A tryptophan lies on a β-strand of the target, the C-terminal domain of an archaeal TrmB transcription regulator, within the site occupied by a 79-residue minibinder. The structures and binding outcomes described here are all computed, and none has been measured.

Target sequence: MVLPAKIFEIKEESNFGLIAQKLKDFHEEENYQTKEGKTITLATEILNLSLKENLISGIFSADFIQTNYYKRNLIELPTTEEAQFWLTRFENRNFLIVVAPSTARGVKKLLSSHVANRLSKIIFITPRVIVETKIPHETLKKLHESNPQATRLIWFDQVDLPGLEKLCLAGSGLVDTQLYLDYLAHGQIWYVVFEAQKRGLTMGITRNSVVTLFSKSTKEDLVNYIREDLLKLVE

Starting binder sequence: DDVYGFLFRFNDKKGRFDLVGIRRYKSSKSDDKDKNMRRFLRKFRKELNLQKEALGDDPDLISMYNTLMSFIFYYLYLR

Predicted complex (target, then binder):
């Protein structure tokens, strides 16, 4: 089963060899004192780091405090969250791809955003070098219109009709639909689900560059699709 | 070859999206709208169920997914 991937851009240039050196066997600990006075060690680690030509991959591992209900008490316990990530170059731009669970216990923000901020800090000392990306309305529109038979679902937001805020078009293929034209006139595309038949994949793409695979596939299939077909669409 | 539009409004009191309308376009020559809708919803439910673990970090998408799944369950099994 393939989890959602989020695409970030690295805004500063750096040599991938030097990046790999900074990430290899990274380990950092901190202590957390619970409300009960216990001390828990929380680690951040980078595991299984691999450098190939223009591709770094690894596992980001971080410990968090999770509150659990046990015998009518809320108890603070450590938990570990892991996410696979890749750093890749595309047309003189550098990108971070994070595959993480959609929800993470003990983290208020999405785990993928946490990974991006921590990697930015490890590599560049500041958390704001690795930033979120967008695939805007016009790009999602062109994606659909280039092969409408492949599209299964389109979500629209910012709807300017009274009493409506979101619209969804769904079908076996969205070819030649007056509803599409009507909805396009009143809203902005922010999510498209389609079949990438060249690769045998069904996937969804959001305006915030979240890419989701819905067919049986590997994480390598996802990363290959992003690198070969999707990064060219990122704003 | 039917296409369906689903119309949503945010319900401030519930903190979630309500489904407030459904539109149908390019209907088949069949006059039985209920049979066509059931056939579409069975297929659509399967597709949405594959999306369950992959809704990402968008709370609006999650809310609308849950609303659609509840409607589909009602239409197919409780109605």
């Amino acid at each position: 089963m393939v989890l959602p991937a989020k695409i970030f851009e690295i805004k500063e240039e750096s040599n991938f060899g030097l990046i790999a050196q900074k990430l290899k066997d990274f380990h950092e600990e901190e202590n957390y004192q619970t409300k009960e006075g216990k001390t828990i060690t929380l680690a951040t680690e980078i595991l299984n780091l691999s450098l190939k030509e223009n591709l770094i991959s690894g596992i980001f591992s971080a410990d968090f405090i999770q509150t659990n209900y046990y015998k009518r008490n809320l108890i603070e316990l450590p938990t570990t969250e892991e996410a696979q990530f890749w750093l890749t170059r595309f047309e003189n731009r550098n990108f971070l791809i994070v595959v993480a669970p959609s929800t993470a216990r003990g983290v208020k923000k999405l785990l993928s955003s946490h990974v991006a901020n921590r990697l930015s800090k490890i590599i560049f000392i500041t958390p704001r070098v690795i930033v979120e990306t967008k695939i805007p309305h016009e790009t999602l529109k062109k994606l659909h219109e280039s092969n409408p038979q492949a599209t299964r679902l389109i979500w629209f937001d910012q709807v300017d009709l009274p009493g409506l805020e979101k619209l969804c078009l769904a079908g076996s293929g969205l070819v030649d639909t007056q509803l599409y034209l009507d909805y396009l006139a009143h809203g902005q595309i922010w999510y498209v689900v389609f079949e990438a038949q060249k690769r045998g994949l069904t996937m969804g793409i959001t305006r915030n560059s979240v890419v989701t695979l819905f067919s049986k596939s590997t994480k390598e299939d996802l990363v290959n699709y992003i690198r070969e077909d999707l990064l060219k669409l990122v704003e | 070859d039917d296409v369906y539009g689903f119309l949503f409004r945010f319900n401030d009191k519930k903190g979630r999206f309500d489904l407030v309308g459904i539109r149908r376009y390019k209907s088949s020559k069949s006059d039985d709208k209920d049979k066509n809708m059931r056939r579409f919803l069975r297929k659509f439910r399967k597709e949405l169920n594959l999306q369950k673990e992959a809704l990402g970090d968008d709370p609006d998408l999650i809310s609308m997914y849950n609303t659609l799944m509840s409607f589909i369950f009602y239409y197919l099994y409780l109605r």

That tryptophan is target Trp155, and binder Phe8, Leu61, Met64 and Leu68 gather around it. The binder's first strand pairs with the target strand running from Glu165 to Ala170, while its second strand and two helices cover neighbouring surfaces. Each variant is made from the template, meaning the best design so far.

What does L55Y, in the binder's first helix, do to the starting design?

Result: Predicted binding is improved, and L55Y enters the template. Tyrosine adds an aromatic ring and a hydroxyl, but neither it nor the leucine holds a steady target contact at this stage, and binder Glu53 loses touch with target Met1. The contacts do not explain the gain.

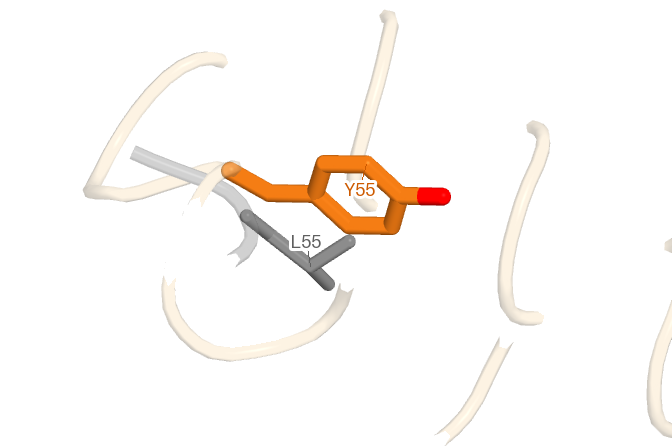
L55Y is shown with the old side chain in gray and the new in orange; target residues, blue in close-ups, are too distant to appear here. Dashes in these pictures mark polar contacts in a single prediction; some don't hold up in repeat predictions, and the text doesn't count them.

How does the template respond to R9E/M64D, which puts acids in the first strand and second helix?

Result: Predicted binding is sharply reduced, and the pair is dropped. Binder position 9 touches target Gly163 either way. Asp64 still meets target Trp155 and Lys166, as methionine did, and adds a salt bridge to the lysine. That bridge may not repay the cost of stripping water from a carboxylate beside the indole ring, although this variant cannot separate the two replacements.

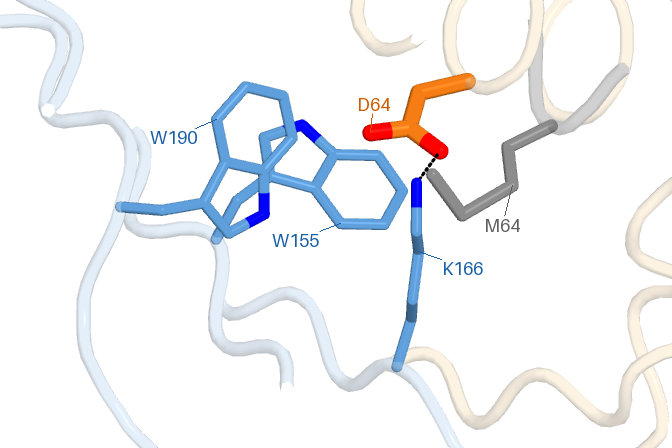
M64D is shown with target Trp155, Lys166 and Trp190.

What follows from F17V/R23L, both in the second strand?

Result: The pair is predicted to diminish binding greatly, so the template stands. Binder Phe17 lies against target Glu165 and Lys166, whereas the shorter valine reaches only Glu165. Leu23 keeps the arginine's contact with target Leu179 but gives up its length and charge. Either change could be responsible.

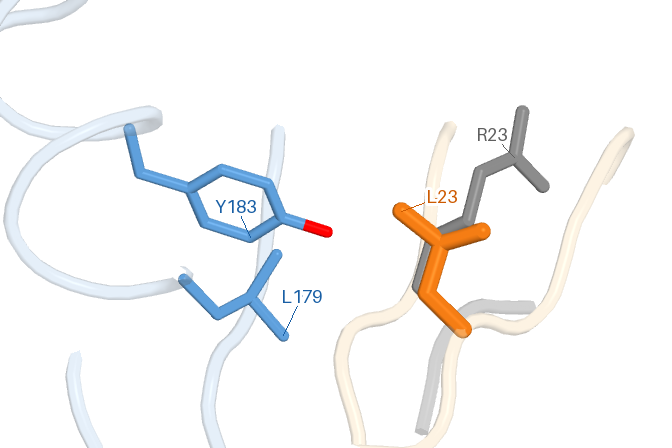
R23L appears beside target Leu179 and Tyr183.

Does S27R, in the loop after the second strand, make a difference?

Result: It is predicted to boost binding and is carried forward. Serine has no steady partner on the target, while Arg27 hydrogen-bonds to the backbone of target Gly173. The long side chain probably helps by delivering a hydrogen-bond donor to a loop that serine cannot reach.

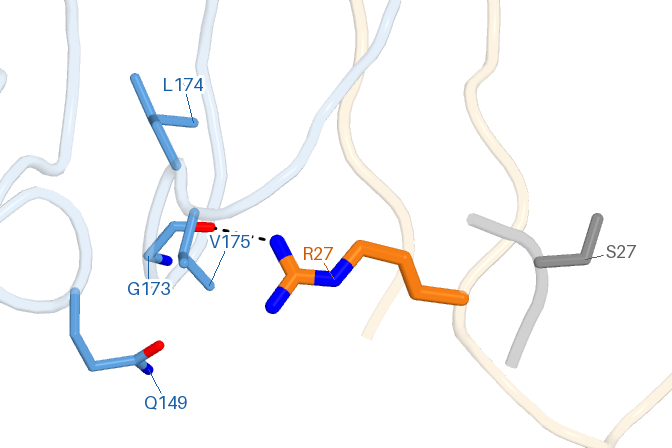
S27R is drawn with target Gln149, Gly173, Leu174 and Val175.

What happens when F8Y adds a hydroxyl to a ring in the first strand?

Result: Predicted binding is greatly reduced, and Phe8 stays. Both rings rest against target Trp155 and Lys166, and the backbone hydrogen bonds to Glu165 and Lys166 survive. However, binder Asp60 loses its salt bridge to Lys166. A plausible reading is that the hydroxyl fits poorly in this largely nonpolar cluster and disturbs its neighbours.

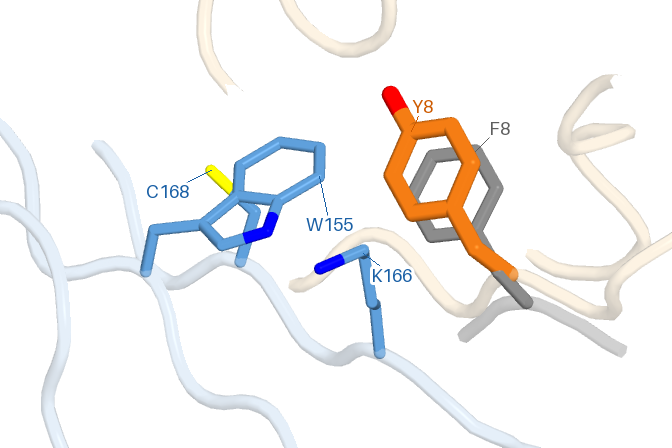
F8Y is shown among target Trp155, Lys166 and Cys168.

How does Y25E/D57Q, spanning the second strand and first helix, compare with the template?

Result: Predicted binding is improved, and both replacements are kept. Glu25 retains the tyrosine's contacts with target Thr177, Gln178 and Leu179, and trades a hydrogen bond to the Asp176 backbone for bonds to the Gln178 and Leu179 backbone. Those residues begin a helix, where free amide groups suit a carboxylate.

Binder Asp57 only grazes the target, whereas Gln57 settles against target Pro4, Ser102 and Val210. Nearby, binder Glu53 gains hydrogen bonds to target Ser102, and binder Arg27 exchanges its bond to Gly173 for one to Thr177. Both sites gain contacts, so neither replacement can take sole credit.

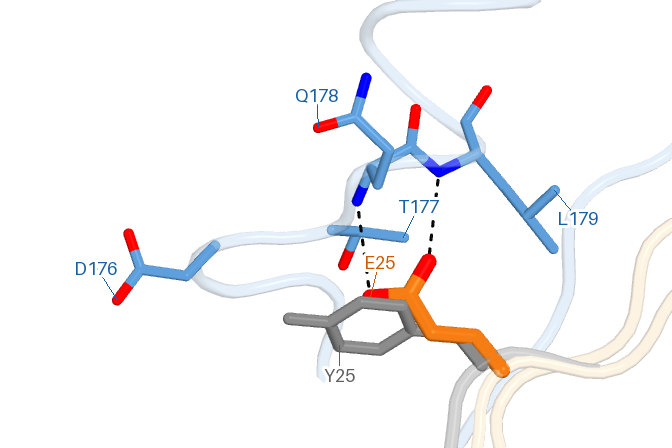
Y25E is drawn with target Asp176, Thr177, Gln178 and Leu179.

What is the effect of G56L in the first helix?

Result: Predicted binding is essentially unchanged, and glycine is retained. Leucine, like glycine, only brushes target Ser102 and Leu110, so the added bulk seems to find no pocket. Binder Leu50 picks up contacts with target Val2 and Phe214, without evident benefit.

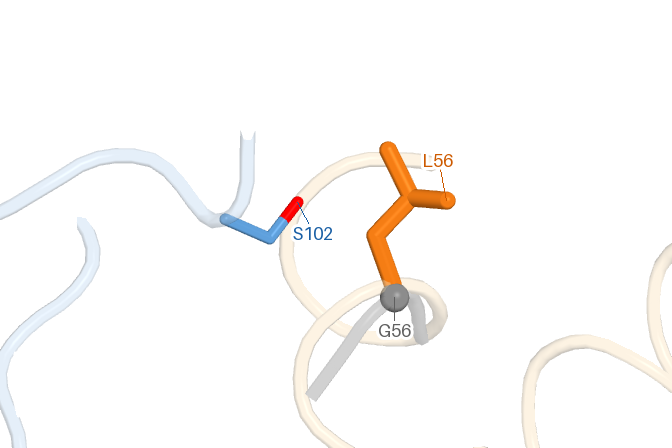
G56L appears near target Ser102.

How does the first strand take V3W/F8M?

Result: This variant is predicted to diminish binding and is set aside. Binder Val3 touches target Leu169 and Leu174; tryptophan keeps Leu174 but leaves Leu169 for Gly171, Gly173 and Thr177. Binder Arg27 loses its hydrogen bonds to target Val175 and Thr177, and binder Arg23 loses target Leu179. Met8 keeps the phenylalanine's contacts, though without an aromatic face. Crowding at position 3, looser packing at position 8, or both may be to blame.

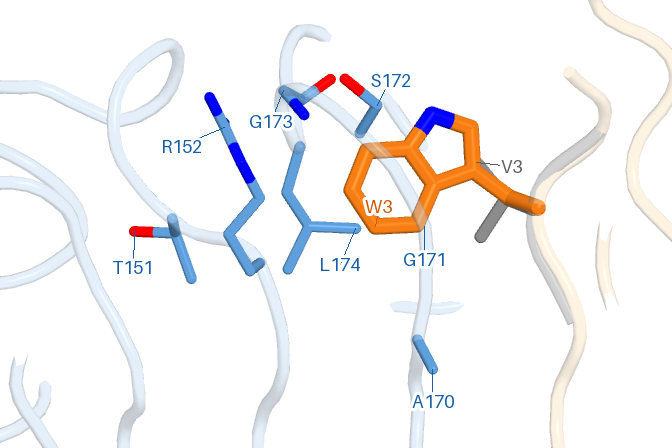
V3W is shown with target residues including Ala170, Gly171, Gly173 and Leu174.

What does R9E do on its own?

Result: Predicted binding stays about level, and the template keeps Arg9. Either residue touches target Gly163, while gains and losses elsewhere appear to balance: binder Asp58 gains a hydrogen bond to target Trp190, for example, and binder Phe10 loses one to target Glu165. This tolerance points to M64D as the likely trouble in R9E/M64D, although the template has since changed.

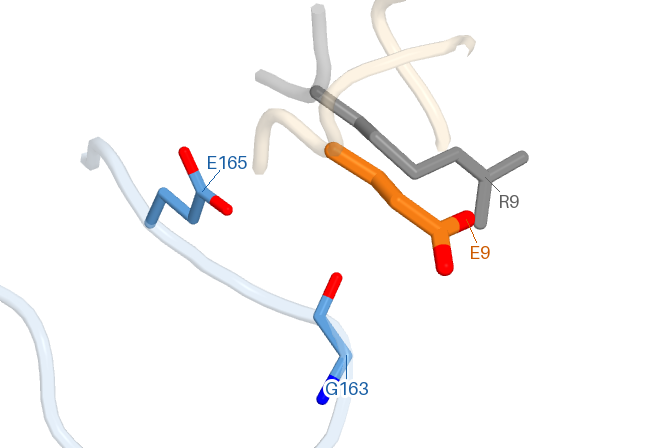
R9E is drawn beside target Gly163 and Glu165.

Does D1V/R9Y, at the binder's N-terminus and in its first strand, shift the prediction?

Result: Predicted binding is much the same, and neither replacement is adopted. Position 1 only skims target Ser172 with either side chain. Tyr9 extends the contact from target Gly163 to Leu164 and Glu165, a reminder that touching more residues need not make a better design.

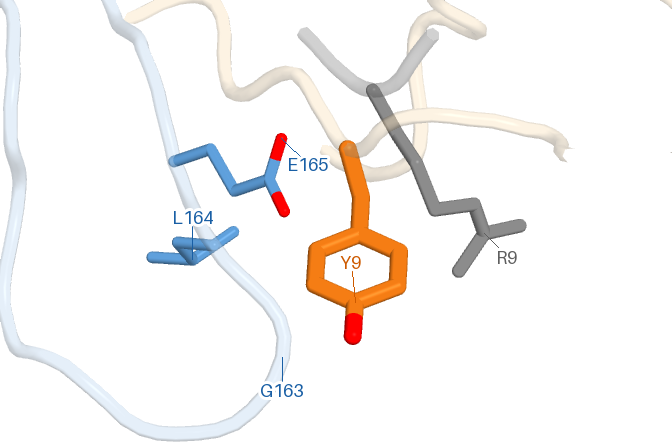
R9Y appears with target Gly163, Leu164 and Glu165.

What comes of F17S, which removes a ring from the second strand?

Result: Predicted binding is about unchanged, and Phe17 remains. Serine gives up packing against target Glu165 and Lys166 but hydrogen-bonds to Glu165, which may compensate on this polar patch. Since the ring is dispensable here, R23L becomes the stronger suspect in F17V/R23L. Doubt remains, because the valine side chain cannot make serine's hydrogen bond.

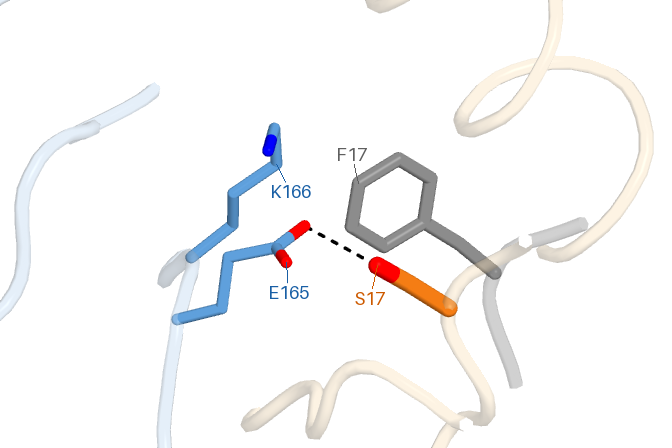
F17S is shown next to target Glu165 and Lys166.

How does L61V, in the second helix, fare?

Result: Predicted binding is reduced, so leucine is kept. Binder Leu61 spans target Trp155 and Trp190, but valine reaches only Trp190. Binder Tyr55, which lies against Trp155 in the current template, loses that packing too. The shorter side chain probably leaves the tryptophan less well covered, and valine is also less suited to a helix.

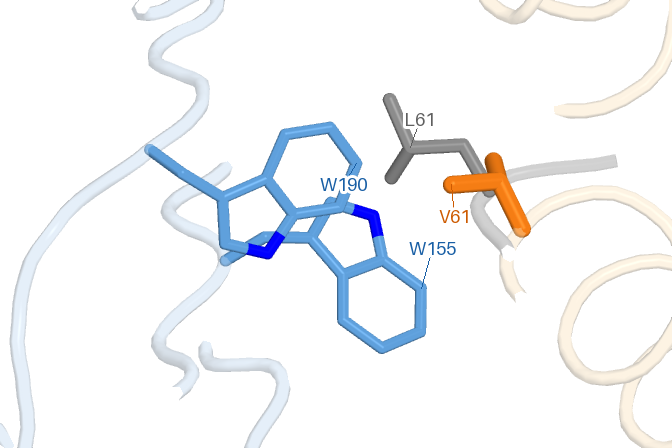
L61V is drawn with target Trp155 and Trp190.

What about M64Y, one turn further along that helix?

Result: The replacement is predicted to diminish binding and is not kept. Methionine touches target Trp155, Lys166 and Trp190, while tyrosine misses Trp190. Target Lys166 also loses its contact with binder Phe17 and its salt bridge with binder Asp60. Taken with the M64D variant, this suggests that a flexible, nonpolar chain fits here better than a rigid ring or a charge.

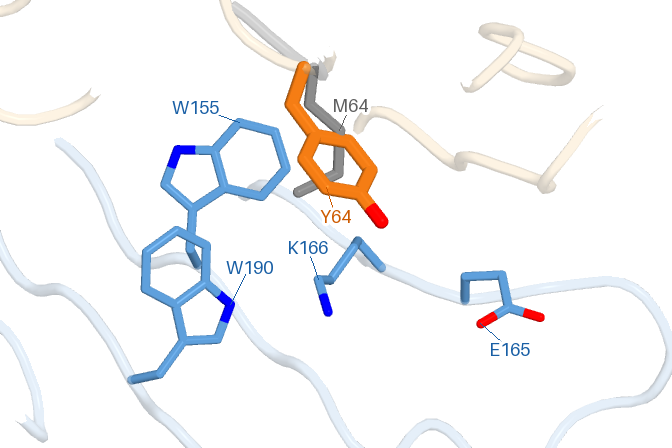
M64Y appears among target Trp155, Glu165, Lys166 and Trp190.

Where does Q51D, in the first helix, leave the design?

Result: Predicted binding hardly moves, and Gln51 stays. Both residues hydrogen-bond to target Tyr191 and touch Phe214; aspartate adds a bond to Thr212 and packing against Tyr191. The cost of partly burying a charge may offset those additions.

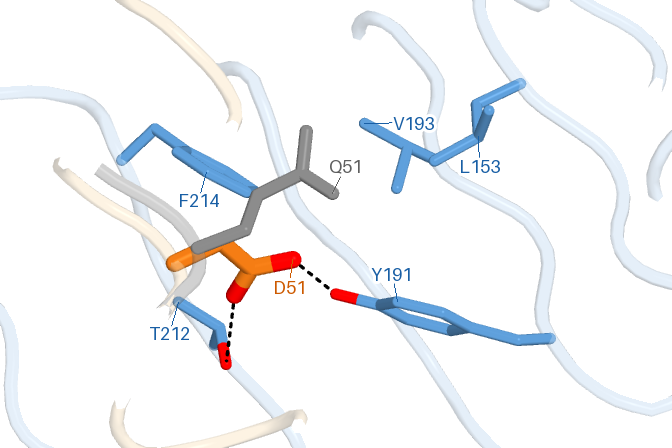
Q51D is shown with target Leu153, Tyr191, Val193, Thr212 and Phe214.

What does one extra carbon do in V3I?

Result: Predicted binding is effectively unchanged, and valine is retained. Isoleucine keeps the contacts with target Leu169 and Leu174 and reaches Thr177, while binder Arg27 loses its hydrogen bond to that threonine. One interaction seems simply to displace another.

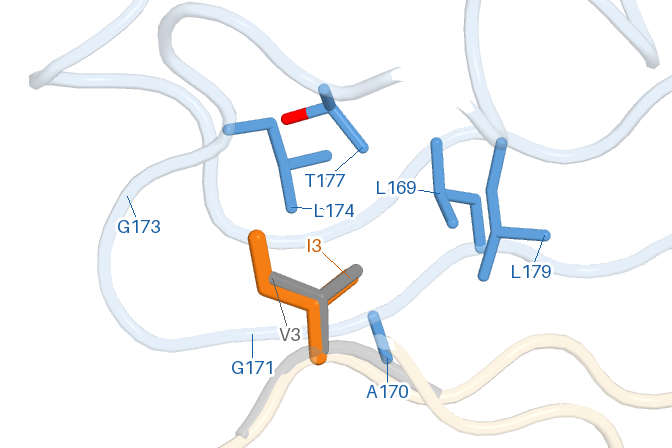
V3I is drawn with target residues including Leu169, Leu174 and Thr177.

How does G5W/Y55L behave, with a ring added to the first strand and the starting leucine restored in the first helix?

Result: Predicted binding is steeply reduced, and the template stands. Binder Gly5 makes only glancing contact, whereas tryptophan presses against target Leu167, Leu169, Leu179 and Tyr183. Binder Phe6, Phe17 and Arg23 each lose a target contact, suggesting that the ring wedges into the interface. Leu55 keeps target Tyr191 but lacks the tyrosine's packing and hydrogen bond with Trp155. The earlier gain from L55Y implies that its reversal contributes, so the share due to G5W is uncertain.

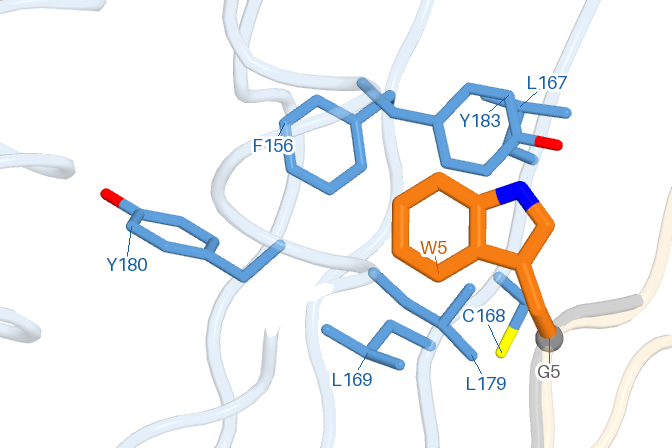
G5W is shown with target residues including Leu167, Leu169, Leu179 and Tyr183.

The best design in the series carries Y25E/S27R/L55Y/D57Q. Its predicted binding is greatly improved over the start, and its interface is modelled with confidence.

Final binder sequence: DDVYGFLFRFNDKKGRFDLVGIRREKRSKSDDKDKNMRRFLRKFRKELNLQKEAYGQDPDLISMYNTLMSFIFYYLYLR

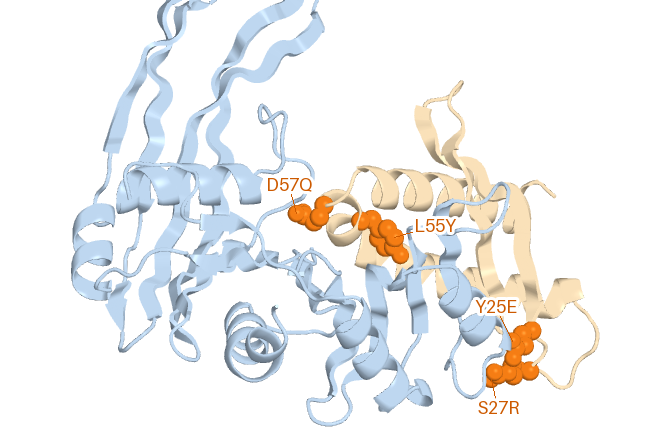
The whole final complex is shown with the target in pale blue, the binder in pale orange and the side chains that differ from the start as orange spheres.

The predictions favor a binder that pairs a strand with target Glu165 to Ala170 and encloses target Trp155 in closely fitted, mostly nonpolar side chains. On the binder, that means phenylalanine at 8, leucine at 61, flexible methionine at 64, and a tyrosine at 55 that both touches the indole and hydrogen-bonds to it. Around this core, they favor a long donor at binder position 27 for the target's Val175 to Thr177 loop. They also favor, as a pair, glutamate at 25 for the start of the adjoining target helix and glutamine at 57 against target Pro4, Ser102 and Val210.

Binder positions 1, 9, 51 and 56 tolerate replacement without predicted gain, as do position 17 with serine and position 3 with isoleucine. The predictions argue against a hydroxyl on the ring at 8, a shorter chain at 61 and an aromatic ring at 64. On the less certain evidence of paired replacements, they also discourage a charge at 64, tryptophan at 3 or 5, and giving up Arg23.